The starting design is a nanobody that sits against a PqqD family peptide modification chaperone from Raineyella, making most of its contacts through CDR3, with CDR1 and CDR2 alongside.

Target: MNVGSDAKENPSCEQLGYRLADGVGAVEVDGIFYVAPVPQGPIRILAGSAAVIWRELITDGSAGTLADRVAGSVGVDVAEVRASVRMFIDELLRDGLLTRR

Starting nanobody: QVQLVESGGGSVQAGGSLRLSCAASGTTSFIKVMGWFRQAPGKEREGVAALRTRDGSTYYADSVKGRFTVSLDNAKNTVYLQMNSLKPEDTALYYCAAEEFSAFGVLDPEAYPYWGQGTQVTVSA

Predicted complex (target, then binder):
């Protein structure tokens, strides 16, 4: 079974996954995440809907289902959150808090 | 860490105008959303207006649409709330808030980790 061949035809959106970048620590207190590059990065605080997205992301880094999982978590239609989820991921990648797997 | 300082509050008669300012300092390059909130005595804090810094998109509570305008001066890291046609029910302690990530629910106070100390607005009949 050669999975690599099948994966290359149109793999980008379904096979994209994310994980916490190397050297980044995270702590959760009362639903708020405190995330920082260690030992010297600024602490970033994720609260409210940012914390919701972060929790789904670090629980399961699969890119293709993330917006659906976030929408399900807060009980709304995925169309209401899709743009915010995408912008949030792009911001985490840009800031070096997240990386592709 | 972001620090926020509000100014511009005061007393005004109904129908009047005030302009609130919120100066941000610290790690301001990360700020993606800035919001104005208010809390009247005995009531919960509620969202008034918000602005996304990336594209300038604005959001308003129904109770202030057409009367209040939020705007941003990027050079000064300062967000403004222009409040026109003020009513006694606008009387409240007004807070500036900031968030470092794009999110949904920008008028939800729970979305914001950074808050100013507030500035009082009093509108007399």
């Amino acid at each position: 079974m050669n999975v690599g061949s099948d994966a290359k035809e149109n793999p980008s959106c379904e096979q994209l996954g994310y994980r916490l970048a190397d050297g980044v620590g995270a702590v959760e207190v009362d639903g708020i995440f405190y995330v920082a590059p260690v030992p010297q990065g600024p602490i970033r605080i994720l609260a409210g809907s940012a914390a919701v997205i972060w929790r789904e992301l670090i629980t399961d880094g699969s890119a293709g289902t993330l917006a659906d999982r976030v929408a399900g978590s807060v009980g709304v239609d995925v169309a209401e959150v899709r743009a915010s989820v995408r912008m949030f991921i792009d911001e985490l990648l840009r800031d070096g808090l997240l990386t592709r797997r | 860490q972001v620090q926020l300082v509000e100014s511009g509050g005061g007393s005004v008669q109904a129908g009047g105008s005030l302009r609130l300012s919120c100066a941000a300092s610290g790690t301001t390059s990360f700020i993606k959303v800035m919001g104005w909130f208010r809390q009247a005595p005995g009531k919960e804090r509620e969202g008034v207006a918000a602005l996304r810094t990336r594209d300038g998109s604005t959001y308003y509570a129904d109770s202030v649409k057409g009367r209040f305008t939020v705007s941003l001066d990027n050079a000064k890291n300062t967000v403004y709330l222009q409040m026109n046609s003020l009513k006694p029910e606008d009387t409240a302690l007004y807070y500036c808030a900031a968030e470092e990530f794009s999110a949904f629910g920008v008028l939800d106070p729970e979305a914001y980790p950074y808050w100013g100390q507030g500035t009082q607005v009093t509108v007399s009949a």

Numbering runs sequentially along each chain and follows no antibody scheme. In CDR3, Phe101 lies between a target strand and helix, Phe104 nestles among target helices, and Glu100 forms a salt bridge with target Arg44. From CDR1, Phe30 also touches that arginine, while Lys32 rests on target Glu91. All structures and binding effects described here are computed, and none has been measured at the bench. Each variant is made from, and compared with, the best design so far, called the reference.

F104P is predicted to impair binding severely. Phe104 lies among target Ser49, Ile53, Val70, Val74, Val81 and Ser84, and its backbone hydrogen-bonds to Ser49. With proline, the nanobody cannot be placed reliably. The small ring probably leaves this largely hydrophobic pocket unfilled, and proline also constrains the backbone and lacks an amide hydrogen.

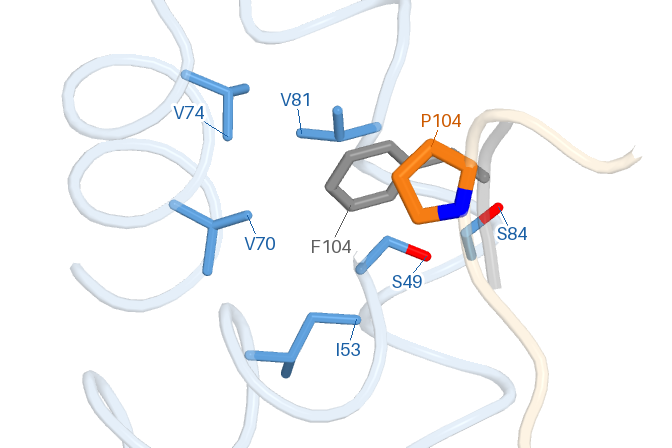
F104P is overlaid on the reference pose, with the old side chain in gray, the new one in orange, and target Ser49, Ile53, Val70, Val74, Val81 and Ser84 in blue. Dashes in these pictures mark polar contacts in a single prediction; the discussion ignores those that don't recur across predictions.

F30N is predicted to be tolerated, leaving the reference unchanged. Phe30 touches target Pro42 and Arg44, and asparagine retains only the arginine. Elsewhere, binder Ala103 trades its hydrogen bond to target Ser84 for contact with target Ser49 and Ala50. An aromatic ring seems dispensable at position 30.

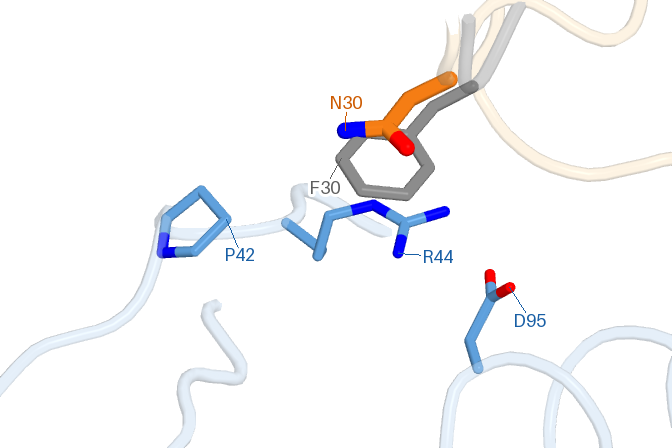
F30N is shown with target Pro42, Arg44 and Asp95.

E100G is expected to hurt. The salt bridge to target Arg44 gives way to a backbone hydrogen bond with the same residue. That is probably a poor substitute for paired charges, and glycine may also loosen the loop.

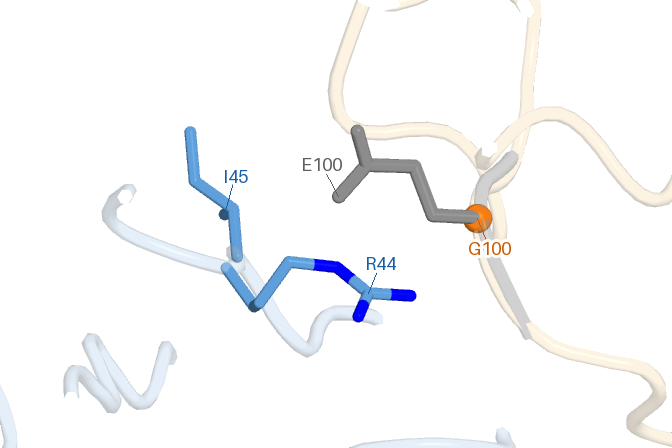
E100G is shown beside target Arg44 and Ile45.

F30I is predicted to be highly damaging. Isoleucine keeps target Arg44 and loses Pro42, and binder Ala103 loses its hydrogen bond to target Ser84. The tolerated asparagine shares these losses, so they do not explain the result. Isoleucine branches close to the backbone, which might suit this loop poorly.

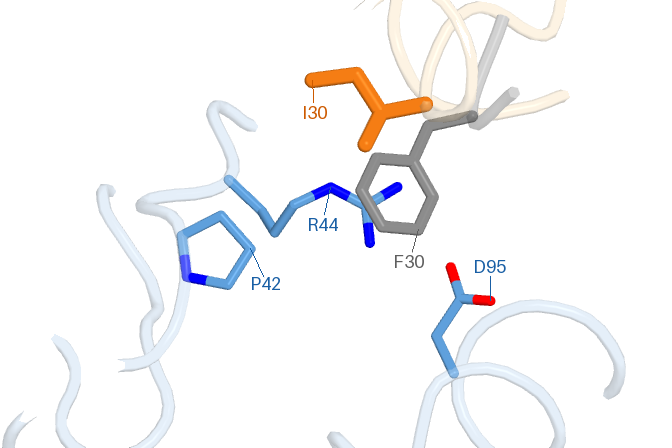
F30I appears with target Pro42, Arg44 and Asp95.

A111N is predicted to improve binding, and this variant becomes the reference. Ala111, in CDR3, only grazes target Ala47 and Gly48, whereas asparagine hydrogen-bonds to both the backbone and side chain of target Ser49. Binder Ala103 also settles against target Ser49 and Ala50. The short amide plausibly has the reach and polarity to engage the start of this target helix.

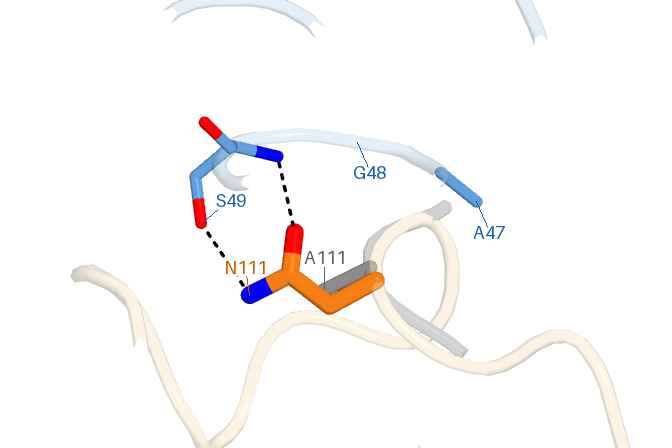
A111N is shown with target Ala47, Gly48 and Ser49.

F104D is expected to hurt badly. As with proline, no dependable placement emerges to show new contacts. Aspartate has an ordinary backbone, so the likely common cause is loss of the phenyl ring, compounded here by the cost of bringing a charge among the target's valines and isoleucine.

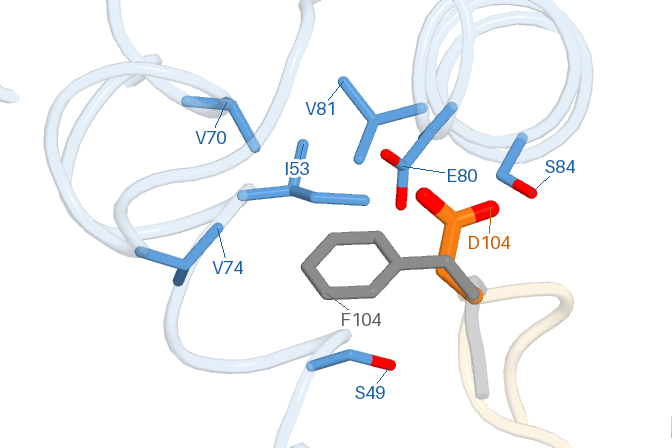
F104D is overlaid on the reference pose among target Ser49, Ile53, Val70, Val74, Glu80, Val81 and Ser84.

With R54E, predicted binding hardly changes, and the reference stands. Arg54, in CDR2, lies near the similarly charged target Arg94. Glutamate forms a salt bridge with that arginine but also comes close to target Glu91. On this patch of mixed charge, the new repulsion may cancel the benefit.

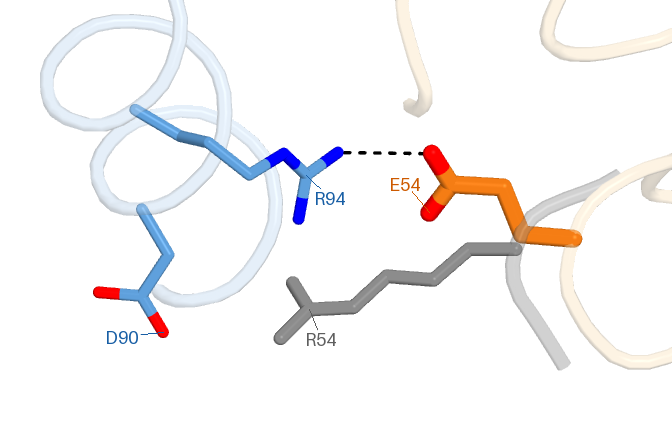
R54E is shown near target Asp90 and Arg94.

N111R is predicted to impair binding, so Asn111 stays. The hydrogen bonds to target Ser49 disappear, and arginine merely brushes target Ala47, Gly48 and Ser49. Together with the alanine comparison, this suggests that the site rewards a well-placed polar group more than length.

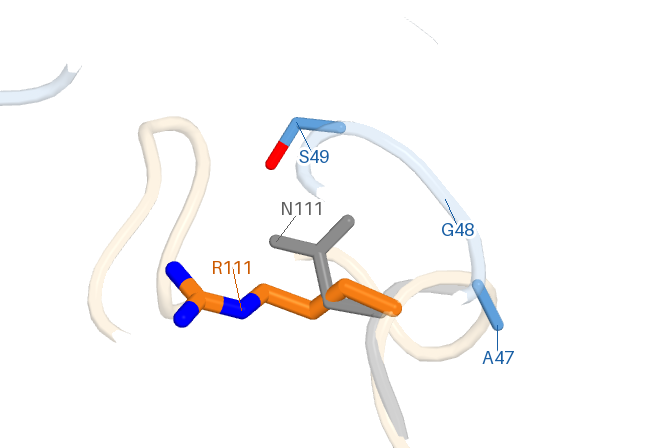
N111R appears beside target Ala47, Gly48 and Ser49.

E110L is expected to make little difference and is not kept. Both glutamate and leucine hydrogen-bond to target Gly48, backbone to backbone. That contact uses no side-chain atoms, which probably explains why such different residues serve equally well.

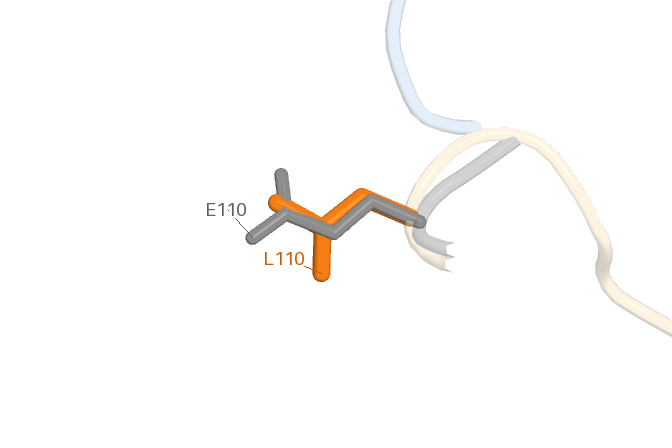
E110L is shown with no target residue close enough to draw.

S102R is predicted to be damaging. Ser102, in CDR3, rests on target Met87 and hydrogen-bonds to target Glu91 through both backbone and side chain. Arginine replaces these contacts with a salt bridge to Glu91 while approaching the positive target Arg94. The bridge apparently fails to make up for the repulsion and the loss of serine's close fit.

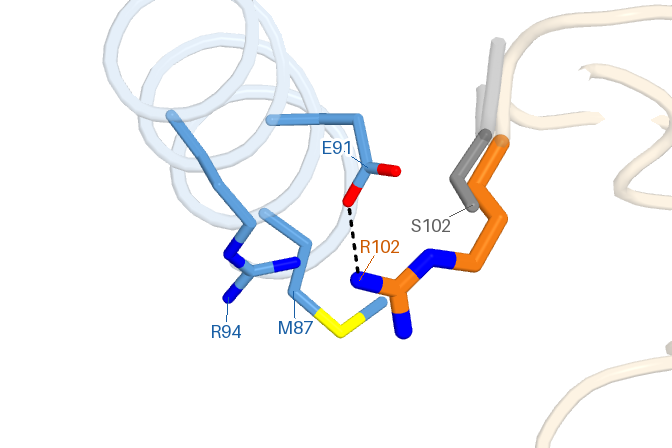
S102R is shown with target Met87, Glu91 and Arg94.

R54W is expected to hurt. Tryptophan removes the positive charge near target Arg94 and leans on target Met87, changes that do not explain a loss. Since arginine and glutamate fare alike here, this polar patch may prefer flexible, charged side chains to a bulky ring.

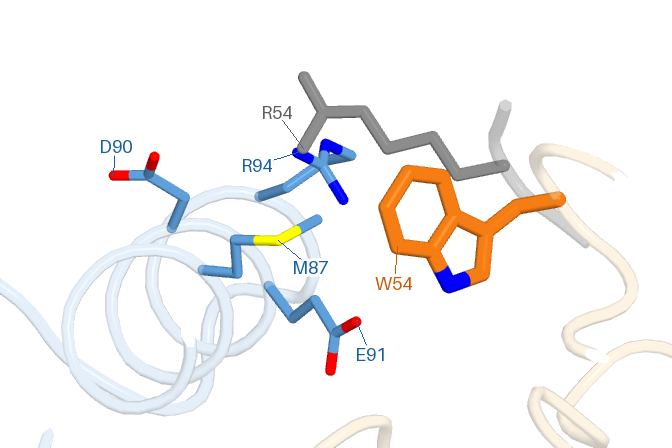
R54W appears with target Met87, Asp90, Glu91 and Arg94.

T28V is predicted to be neutral and is not carried forward. Neither threonine nor the similarly shaped valine makes lasting contact with the target from this CDR1 position, so there is presumably little to gain or lose.

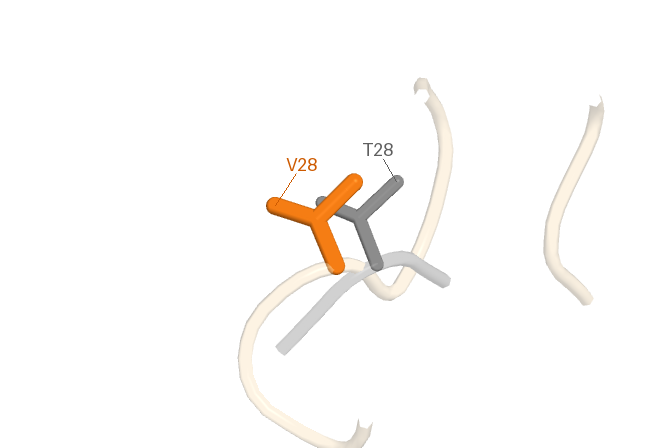
T28V is shown without target residues, as none lies near enough.

S102E is predicted to be tolerated, though the reference keeps serine. Glutamate holds on to target Met87 but gives up the hydrogen bonds to target Glu91. Meanwhile, binder Lys32 forms a salt bridge with Glu91, and binder Phe101 gains contact with target Ala50 and Glu91. These adjustments may compensate for the missing bonds.

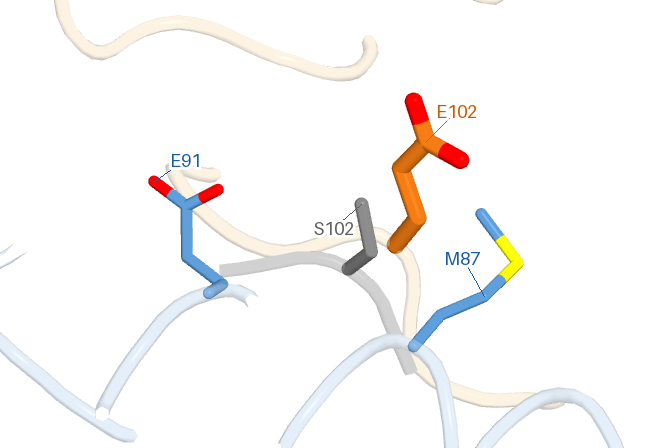
S102E is shown beside target Met87 and Glu91.

K32R is expected to help, and it joins A111N in the reference. Lysine touches target Glu91 while lying near the positive target Arg44. Arginine keeps the Glu91 contact, adds a salt bridge to it, and in this model avoids the close approach to Arg44. Its longer side chain and broad guanidinium group may fit this surface better.

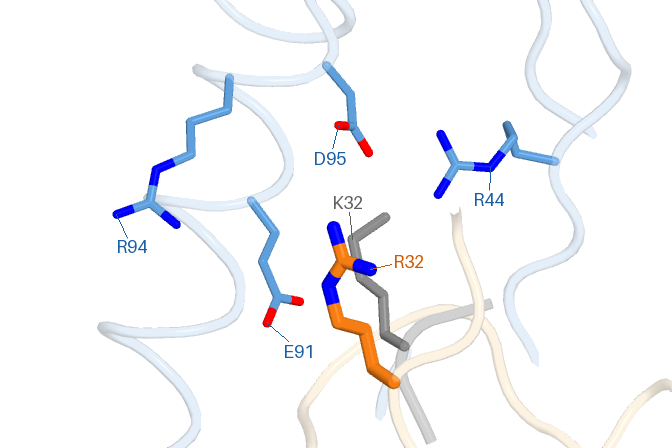
K32R is shown among target Arg44, Glu91, Arg94 and Asp95.

S102H is predicted to impair binding. Histidine loses serine's contacts with target Met87 and Glu91 and only skims target Phe88, while binder Arg32 stops packing against Glu91. Both histidine and arginine give up Met87, whereas the tolerated glutamate keeps it, which suggests that this contact matters.

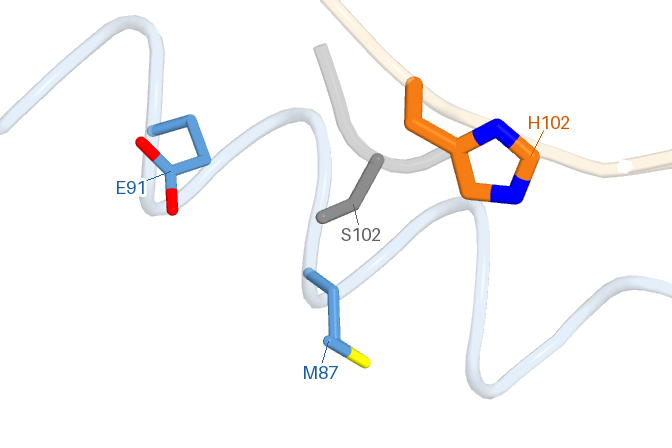
S102H appears next to target Met87 and Glu91.

For E100V, the prediction is severe damage. Valine still lies against target Arg44 but cannot form the salt bridge, and together with the glycine result this points to the value of the negative charge. The contacts leave unclear why the penalty is so large, though a branched side chain might strain the loop.

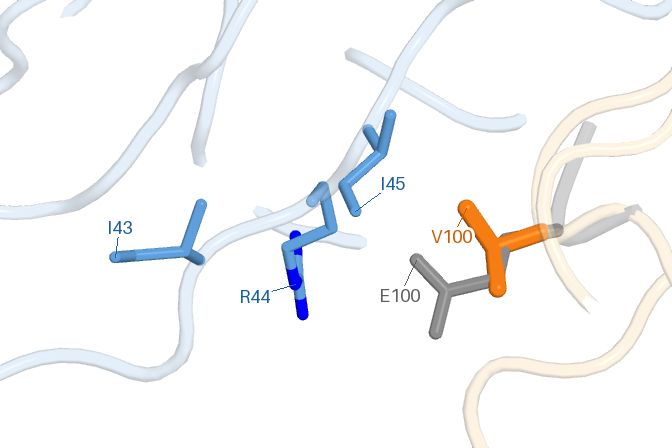
E100V is shown with target Ile43, Arg44 and Ile45.

E99N is predicted to be advantageous and enters the reference. Glu99, in CDR3, scarcely reaches target Ala50, and asparagine has no persistent target contact. Elsewhere, binder Phe30 leaves target Pro42, binder Glu110 loses its bond to target Gly48, and binder Asn111 loses its bond to the side chain of target Ser49. These contacts do not account for the gain. Removing a charge with no partner on the target might help, as might a change in loop shape.

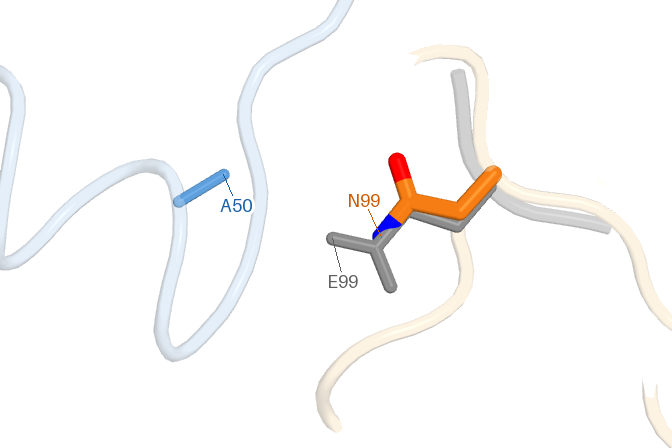
E99N is shown near target Ala50.

F101A is expected to hurt. Phe101 spans target Arg44, Leu46, Phe88, Leu92 and Leu97, of which alanine reaches only Phe88. Binder Glu100 also loses its salt bridge to target Arg44. The ring probably both covers this hydrophobic patch and helps position its neighbor.

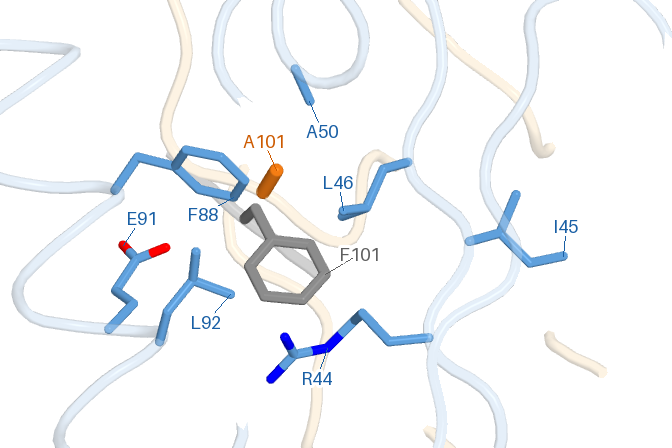
F101A appears among target Arg44, Ile45, Leu46, Ala50, Phe88, Glu91 and Leu92.

R32M is predicted to be tolerated, and the reference keeps arginine. In the current reference, Arg32 rests on target Glu91, forms its salt bridge with target Asp95, and lies near target Arg44. Methionine packs against target Glu91 and Arg94, shedding both the attraction and the repulsion. Packing by a long side chain can apparently stand in for charge pairing here.

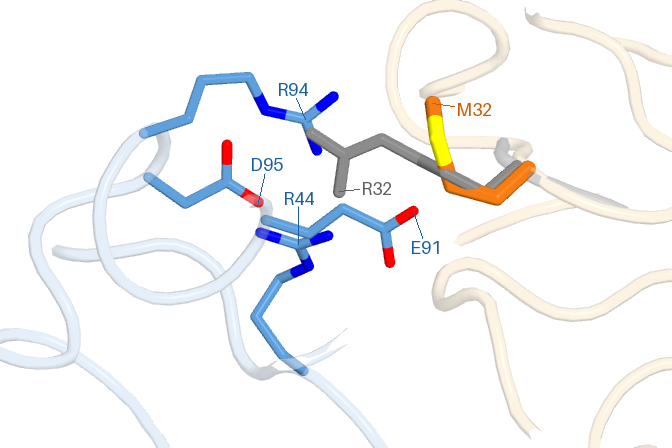
R32M is shown with target Arg44, Glu91, Arg94 and Asp95.

The best design overall is K32R/E99N/A111N. It is predicted to bind far better than the starting nanobody, and its interface is modelled with confidence.

Final nanobody: QVQLVESGGGSVQAGGSLRLSCAASGTTSFIRVMGWFRQAPGKEREGVAALRTRDGSTYYADSVKGRFTVSLDNAKNTVYLQMNSLKPEDTALYYCAANEFSAFGVLDPENYPYWGQGTQVTVSA

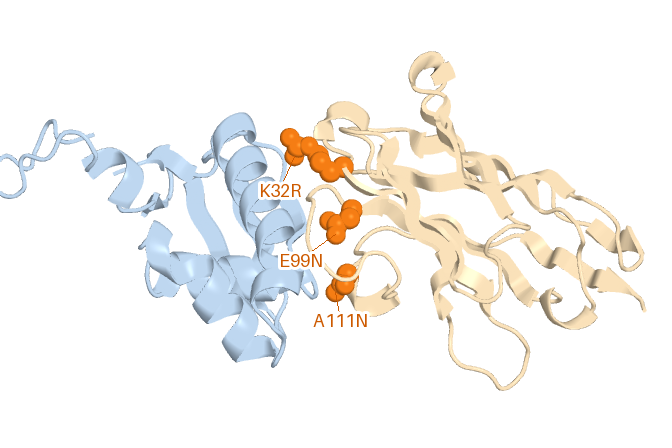
The whole final complex is shown with the target in pale blue, the binder in pale orange, and the K32R/E99N/A111N side chains as orange spheres.

For this target, the predictions favor a binder anchored by CDR3, with large hydrophobic side chains at positions 101 and 104. Phe104 fills the pocket around target Ile53, Val70, Val74 and Val81, and Phe101 covers target Leu46, Phe88, Leu92 and Leu97. Around these anchors, the favored residues are glutamate at 100 to pair with target Arg44, serine or glutamate at 102 to stay against target Met87, and asparagine at 111 to hydrogen-bond with target Ser49. Asparagine is also preferred to glutamate at 99, for reasons the contacts leave open. Outside CDR3, position 32 does well with arginine or methionine lying along target Glu91, and position 54 accepts either charge.

The predictions argue most strongly against proline or aspartate at binder position 104, valine at 100 and isoleucine at 30. They also disfavor glycine at 100, alanine at 101, arginine or histidine at 102, arginine at 111 and tryptophan at 54. Near target Glu91 and Arg94, a new salt bridge alone does not ensure better predicted binding, probably because a side chain attracted to one can be repelled by the other.